Side-chain changes in a nanobody modelled against HypC

Target, hydrogenase assembly protein HypC: MCLAVPMKVIEIDGNQAKVEMGGTMRTVGLDIIDPLPKVGDYVIVHAGFVINIIDEAEAQVILQDFQQMFGDDYEALI

Starting nanobody binder, numbered sequentially along the chain: QVQLQESGGGLVQAGGSLRLSCAASGSIDRIYSGGWYRQAPGKQREFVAISISRVTNSAGSVKGRFTISRDNAKNTVYLQMNSLEPEDTAVYYCNVEYMRGEYWGQGTQVTVSA

All structures and outcomes below are model predictions, and none has been tested experimentally.

Mutant 1 changed binder Ile52 to Val in CDR2 and Met99 to Gly in CDR3. Ile52 had packed against target Ile44 and Ile62, and Met99 against target Phe70. Bearing these substitutions, the binder was predicted to bind less strongly than the starting design. No reliable pose emerged, although both changes removed hydrophobic bulk, a plausible cost.

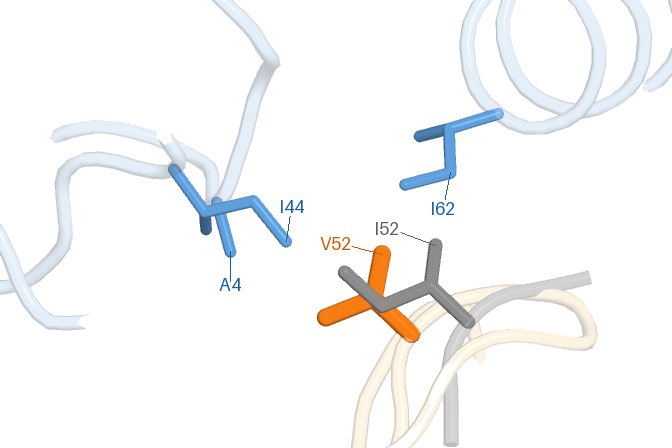
Ile52 to Val near target Ala4, Ile44 and Ile62, with the old side chain gray, the new one orange and target residues blue. These views use one predicted model apiece and draw its polar contacts as dashes; the discussion ignores those that don't recur across predictions.

Mutant 2 combined Val55 to Phe in CDR2 with Arg100 to Lys in CDR3. Val55 had rested on the target helix at Glu58, Val61 and Ile62, while Arg100 grazed target Met1, Phe70 and Asp73. Modelled engagement was impaired relative to the starting design. The complex could not be placed with confidence; an aromatic ring may have been too large for the valine's site.

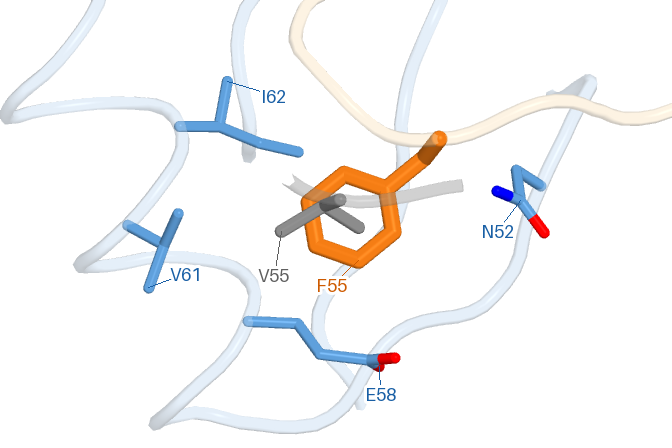
Val55 to Phe near target Glu58, Val61 and Ile62.

Mutant 3 changed Asn57 to Gly in CDR2 and Met99 to Arg. Asn57 had hydrogen-bonded to target Asn52 and packed against it, Ile44 and Ile54; Met99 had touched target Phe70. This pair was predicted to bind better and became the current lead. Gly57 only brushed target Asn52, and Arg99 lightly touched target Met1, Met69 and Phe70. Binder Arg30 gained a salt bridge to target Asp65 and binder Ile52 reached target Ala4, while binder Ser53 lost its hydrogen bond to Asp65 and binder Tyr32 left target Leu3. The benefit may have come from this resettling, but neither change was isolated.

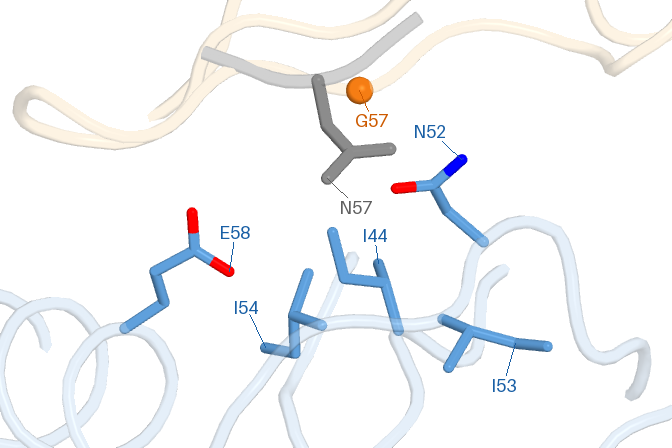
Asn57 to Gly near target Ile44, Asn52 and Ile54.

Mutant 4 changed Arg30 to Ile in CDR1 and Arg99 to Tyr. Besides its salt bridge, Arg30 had packed on target Met69, which Arg99 also grazed. Predicted binding was down against the current lead. Ile30 retained Met69, Tyr99 packed on target Phe70, and the lost Tyr32 and Ser53 contacts returned. These gains apparently did not offset the missing charge pair.

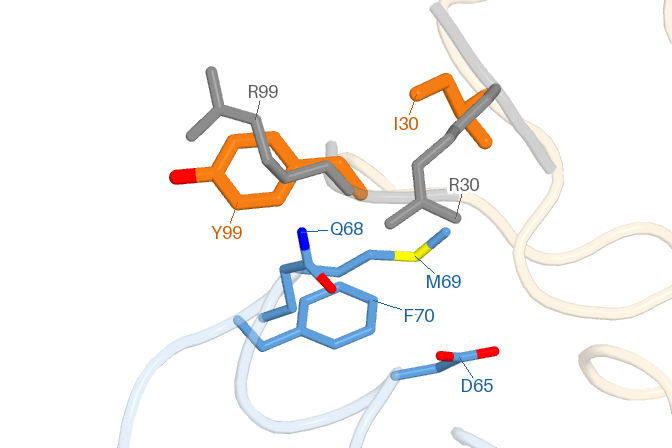
Arg30 to Ile and Arg99 to Tyr near target Asp65, Met69 and Phe70.

Mutant 5 changed Ser53 to Ala and Arg54 to Gly in CDR2, where they had packed on target Asp65 and Val61, respectively. With these substitutions, the binder was expected to bind more strongly, and it became the current lead, now carrying four changes. Ala53 stayed against Asp65, and Gly54 made no lasting contact. The serine hydroxyl, no longer bonded to the target, was perhaps dispensable, but the contacts did not explain the gain.

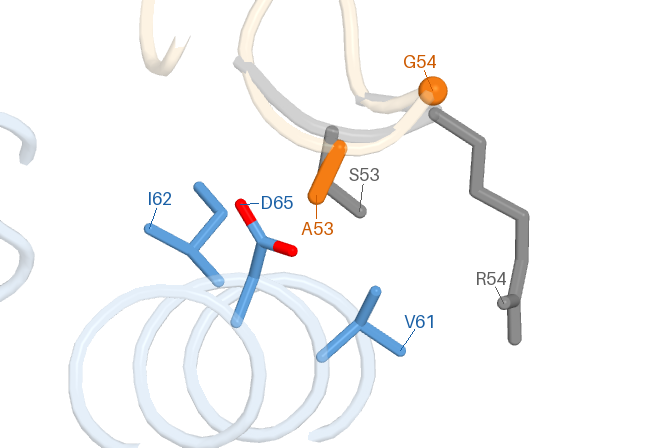
Ser53 to Ala and Arg54 to Gly near target Val61, Ile62 and Asp65.

Mutant 6 paired Tyr32 to Val in CDR1 with Val55 to Ile. Tyr32 had hydrogen-bonded to the backbone of target Ala4 and packed on target Phe66, Met69 and Phe70; Val55 had lain on the helix. Computed engagement was severely impaired. Both replacements kept their packing partners, but the Ala4 bond disappeared and binder Arg99 shifted from Met69 to Phe70. Hydrophobic contact alone seemed a poor substitute for the tyrosine.

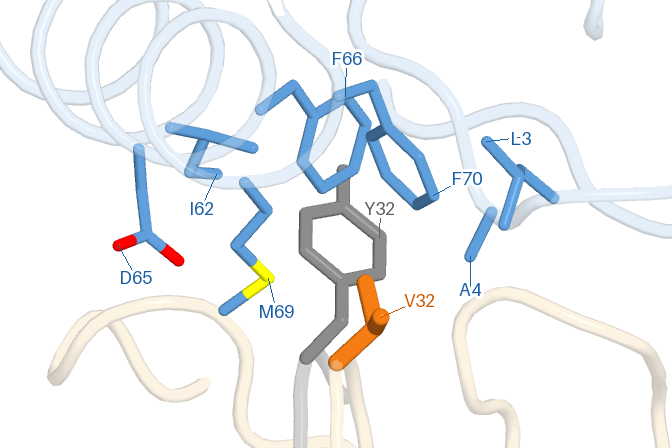
Tyr32 to Val near target Ala4, Phe66, Met69 and Phe70.

Mutant 7 changed Ile50 to Leu in CDR2 and Arg99 to Tyr. In the current lead, these residues packed on target Ile51 and Met69, respectively. The mutant was predicted to bind worse. Tyr99 kept Met69, but Leu50 moved to target Ile44, and binder Val55 lost target Val61. The different branching of leucine may have unsettled CDR2.

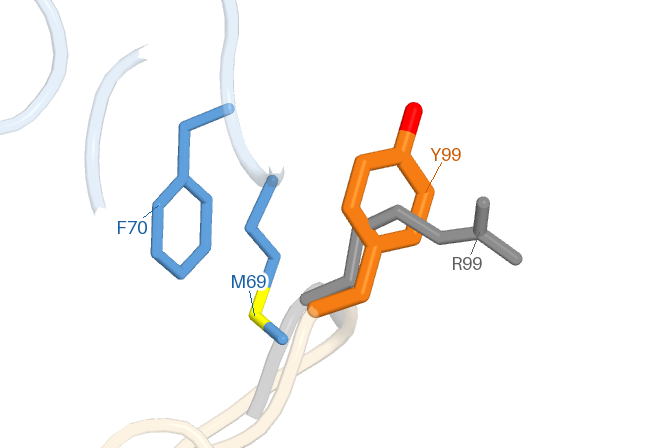
Arg99 to Tyr near target Met69 and Phe70.

Mutant 8 changed Arg30 to Pro and Arg99 to Ser. Both arginines had touched target Met69, and Arg30 had paired with target Asp65. Modelled binding fell below that of the current lead. Pro30 kept Met69 and Ser99 contacted target Phe70. As in mutant 4, the lost salt bridge was a likely cause, though both arginines were again replaced together.

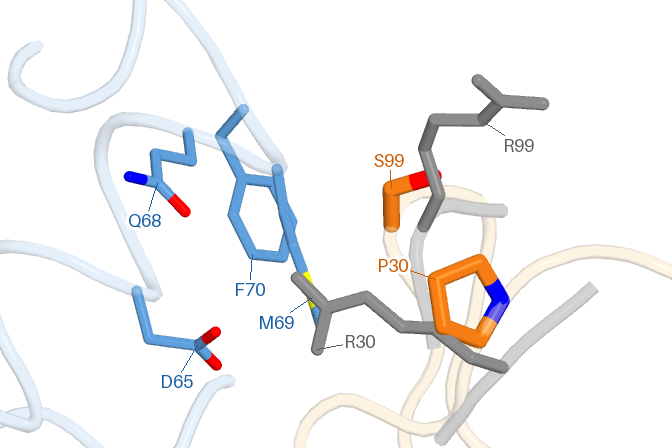
Arg30 to Pro and Arg99 to Ser near target Asp65, Met69 and Phe70.

Mutant 9 combined Ala53 to Phe with Tyr98 to Ala in CDR3. Ala53 had sat against target Asp65, while Tyr98 skimmed target Met69 and Phe70. So substituted, the binder was predicted to bind far less strongly. It had no dependable pose, possibly because a ring could not fit so close to the helix.

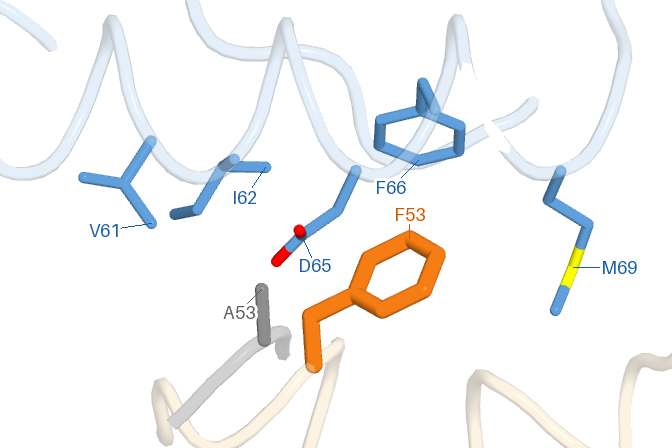
Ala53 to Phe near target Ile62, Asp65 and Phe66.

Mutant 10 changed Tyr32 to Phe and Gly57 to Glu. Tyr32 had bonded to target Ala4 amid its hydrophobic contacts, and Gly57 had brushed target Asn52. Engagement was expected to be greatly impaired. Phe32 kept the packing but lacked the hydroxyl for that bond. Glu57 hydrogen-bonded to Asn52 yet approached the like-charged target Glu58, and binder Ser58 lost its backbone hydrogen bond to Asn52. Either change could have been responsible.

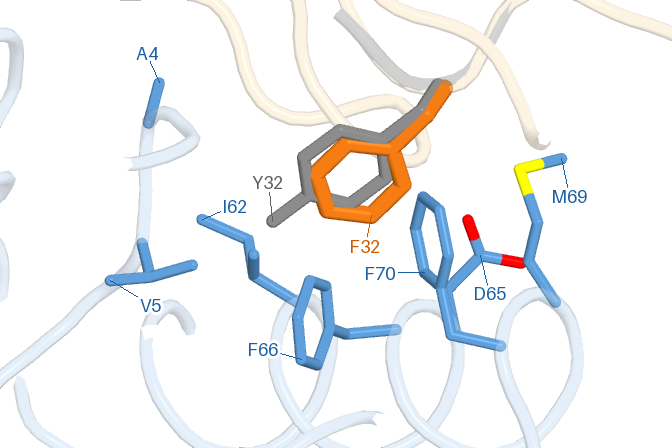
Tyr32 to Phe near target Ala4, Phe66, Met69 and Phe70.

Mutant 11 changed Gly57 to Trp and Tyr98 to Phe, replacing residues in light contact with target Asn52 and with target Met69 and Phe70, respectively. It was predicted to bind much worse. Phe98 grazed Phe70, and Trp57 spread across target Ile44, Asn52, Ile54, Glu58 and Ile62. However, binder Ser58 lost its bond to Asn52 and binder Val55 lost target Val61, suggesting that the added bulk displaced CDR2.

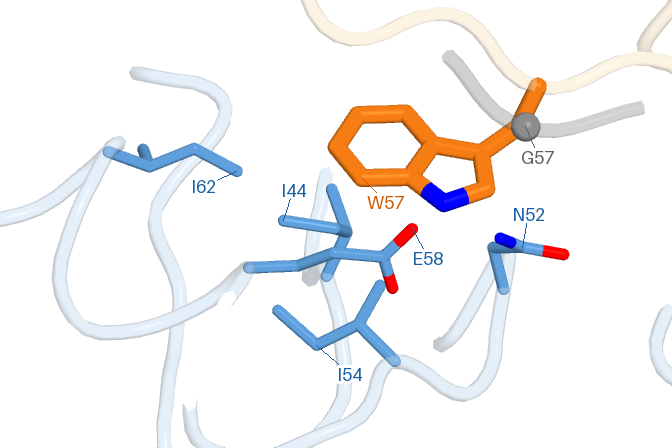
Gly57 to Trp near target Ile44, Asn52, Ile54, Glu58 and Ile62.

Mutant 12 paired Val55 to Asp with Tyr98 to Phe. Val55 had packed on target Glu58, Val61 and Ile62, and Tyr98 had skimmed target Met69 and Phe70. Computed binding was down on the current lead. Asp55 gave up the packing and placed a negative charge near Glu58, probably a repulsive arrangement. The backbone bond from binder Ser58 was lost again.

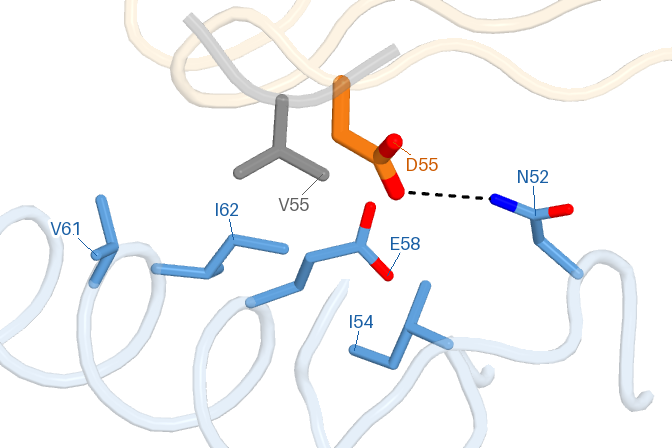
Val55 to Asp near target Glu58, Val61 and Ile62.

Mutant 13 changed Val55 to Arg and, in CDR3, Glu97 to Ile. Val55 had rested on the helix; Glu97 had packed on target Leu3 and hydrogen-bonded to target His46 and the Ala4 backbone. Bearing both substitutions, the binder was predicted to bind far more weakly. No trustworthy pose was obtained. Isoleucine could not have supplied those side-chain bonds, and arginine may have fitted poorly in the valine's site.

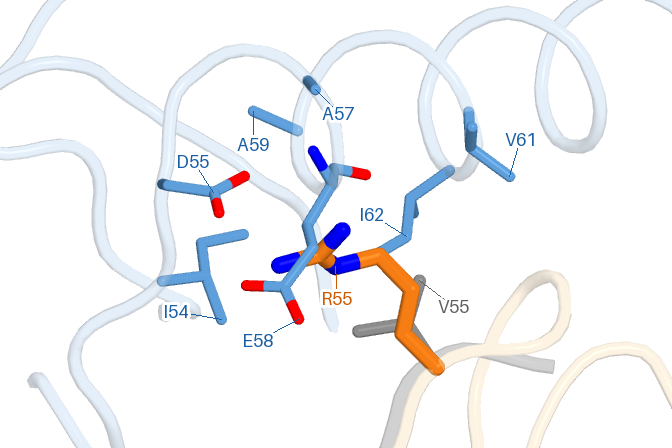
Val55 to Arg, laid onto the earlier design's pose, near target Glu58, Val61 and Ile62.

Mutant 14 changed Gly57 back to Asn and Arg99 to Gly. Gly57 had brushed target Asn52, and Arg99 had packed on target Met69. Modelled engagement was impaired. Asn57 packed on Asn52 without its original hydrogen bond, and Gly99 only grazed target Leu3 and Phe70. Binder Arg100 gained a salt bridge to target Asp73, which apparently did not compensate for giving up both changes from mutant 3.

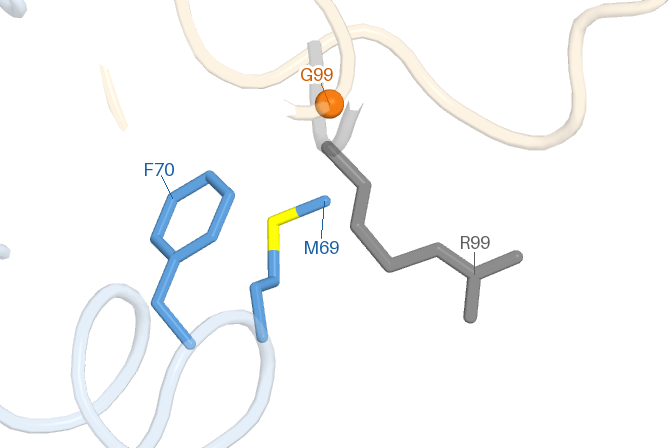
Arg99 to Gly near target Met69 and Phe70.

Mutant 15 changed Ser33 to Gly in CDR1 and Tyr98 to Gly. Ser33 had made no persistent target contact, and Tyr98 only marginal ones with target Met69 and Phe70. The pair was expected to bind much worse. Without a reliable pose, contacts offered no explanation, though two new glycines may have loosened the loops presenting binder Tyr32 and Glu97.

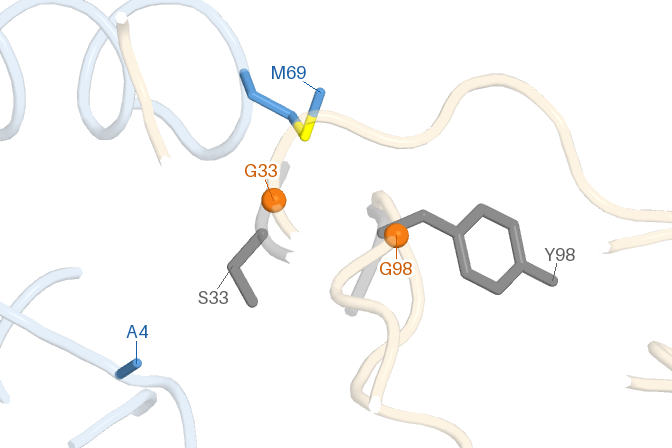
Ser33 to Gly and Tyr98 to Gly, laid onto the earlier design's pose, near target Ala4 and Met69.

Mutant 16 changed Ala53 to Val and Arg99 to Leu, at positions that had packed on target Asp65 and Met69, respectively. Predicted binding was sharply down against the current lead. The pose was uncertain. Taken with mutant 9, this suggested that position 53 had little room beyond alanine or serine, although Leu99 may have contributed.

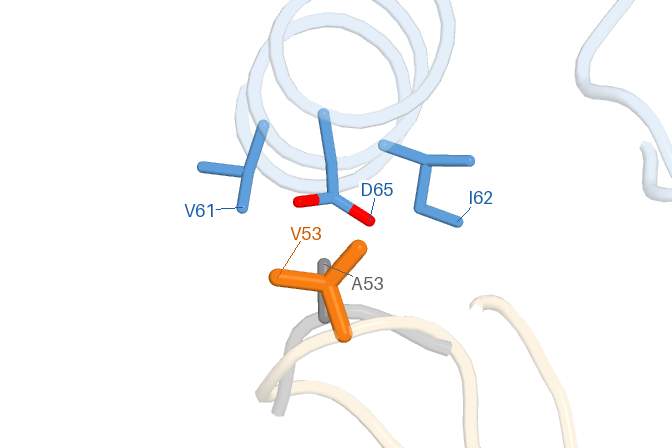
Ala53 to Val, laid onto the earlier design's pose, near target Val61, Ile62 and Asp65.

Mutant 17 combined Arg30 to His with Ser58 to Arg in CDR2. Arg30 had engaged target Asp65 and Met69, and the Ser58 backbone had bonded to target Asn52. With these changes, the binder was computed to bind far less strongly. His30 kept only Met69, Arg58 merely grazed Asn52, and binder Arg99 left Met69. Losing polar anchors in two loops probably accounted for the drop.

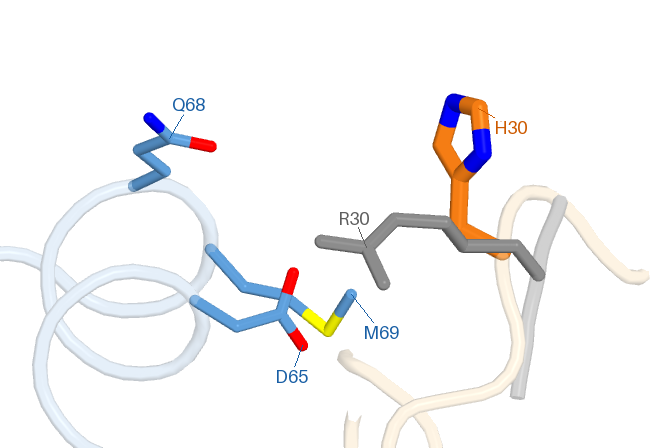
Arg30 to His near target Asp65, Gln68 and Met69.

Mutant 18 changed Ser33 to Ala and Tyr98 to Thr. Ser33 had lacked a steady target contact, and Tyr98 had skimmed target Met69 and Phe70. Engagement was predicted to be enhanced, and this mutant became the current lead. Ala33 likewise made no steady contact, while Thr98 lightly touched target Met1, Met69 and Phe70. The contacts did not explain the gain, which may have reflected better support of the loops.

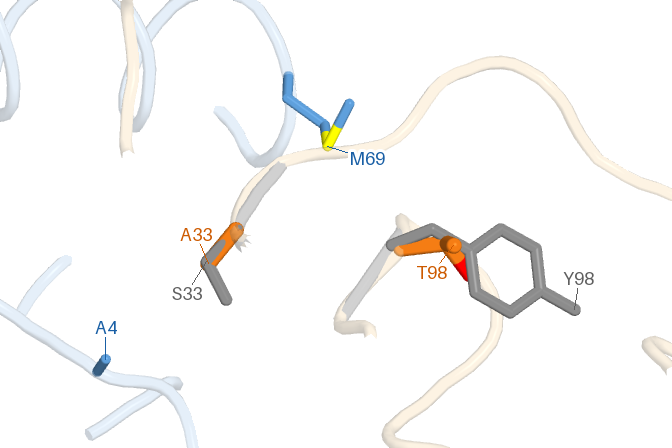
Ser33 to Ala and Tyr98 to Thr near target Ala4 and Met69.

Mutant 18 was the best design overall, carrying Ser33 to Ala, Ser53 to Ala, Arg54 to Gly, Asn57 to Gly, Tyr98 to Thr and Met99 to Arg. It was predicted to bind far better than the starting design, with moderate confidence in the modelled interface.

Final sequence: QVQLQESGGGLVQAGGSLRLSCAASGSIDRIYAGGWYRQAPGKQREFVAISIAGVTGSAGSVKGRFTISRDNAKNTVYLQMNSLEPEDTAVYYCNVETRRGEYWGQGTQVTVSA

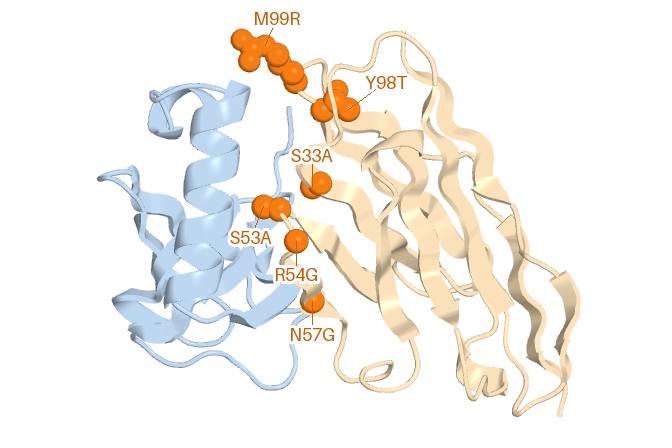
The whole final complex, with the target pale blue, the binder pale orange and side chains that differ from the start as orange spheres.

The predictions favored a binder that kept its polar anchors: Arg30 paired with target Asp65, Tyr32 and Glu97 bonded to the target Ala4 backbone, and the Ser58 backbone bonded to target Asn52. Binder Tyr37, Glu97 and Glu102 all hydrogen-bonded to target His46, though Tyr37 and Glu102 were never varied. Hydrophobic packing came from binder Tyr32 on target Phe66, Met69 and Phe70, binder Phe47 and Ile50 on target Ile51, binder Ile52 on target Ala4, Ile44 and Ile62, and binder Val55 on the helix. Small residues were favored at binder positions 33, 53, 54 and 57, threonine at 98, and arginine at 99, which finally packed on target Met69 and bonded to its backbone. Because changes came in pairs, these individual preferences remained inferences. The predictions disfavored added bulk at binder positions 53, 55 and 57, acidic side chains near target Glu58, and trading a polar anchor for packing alone.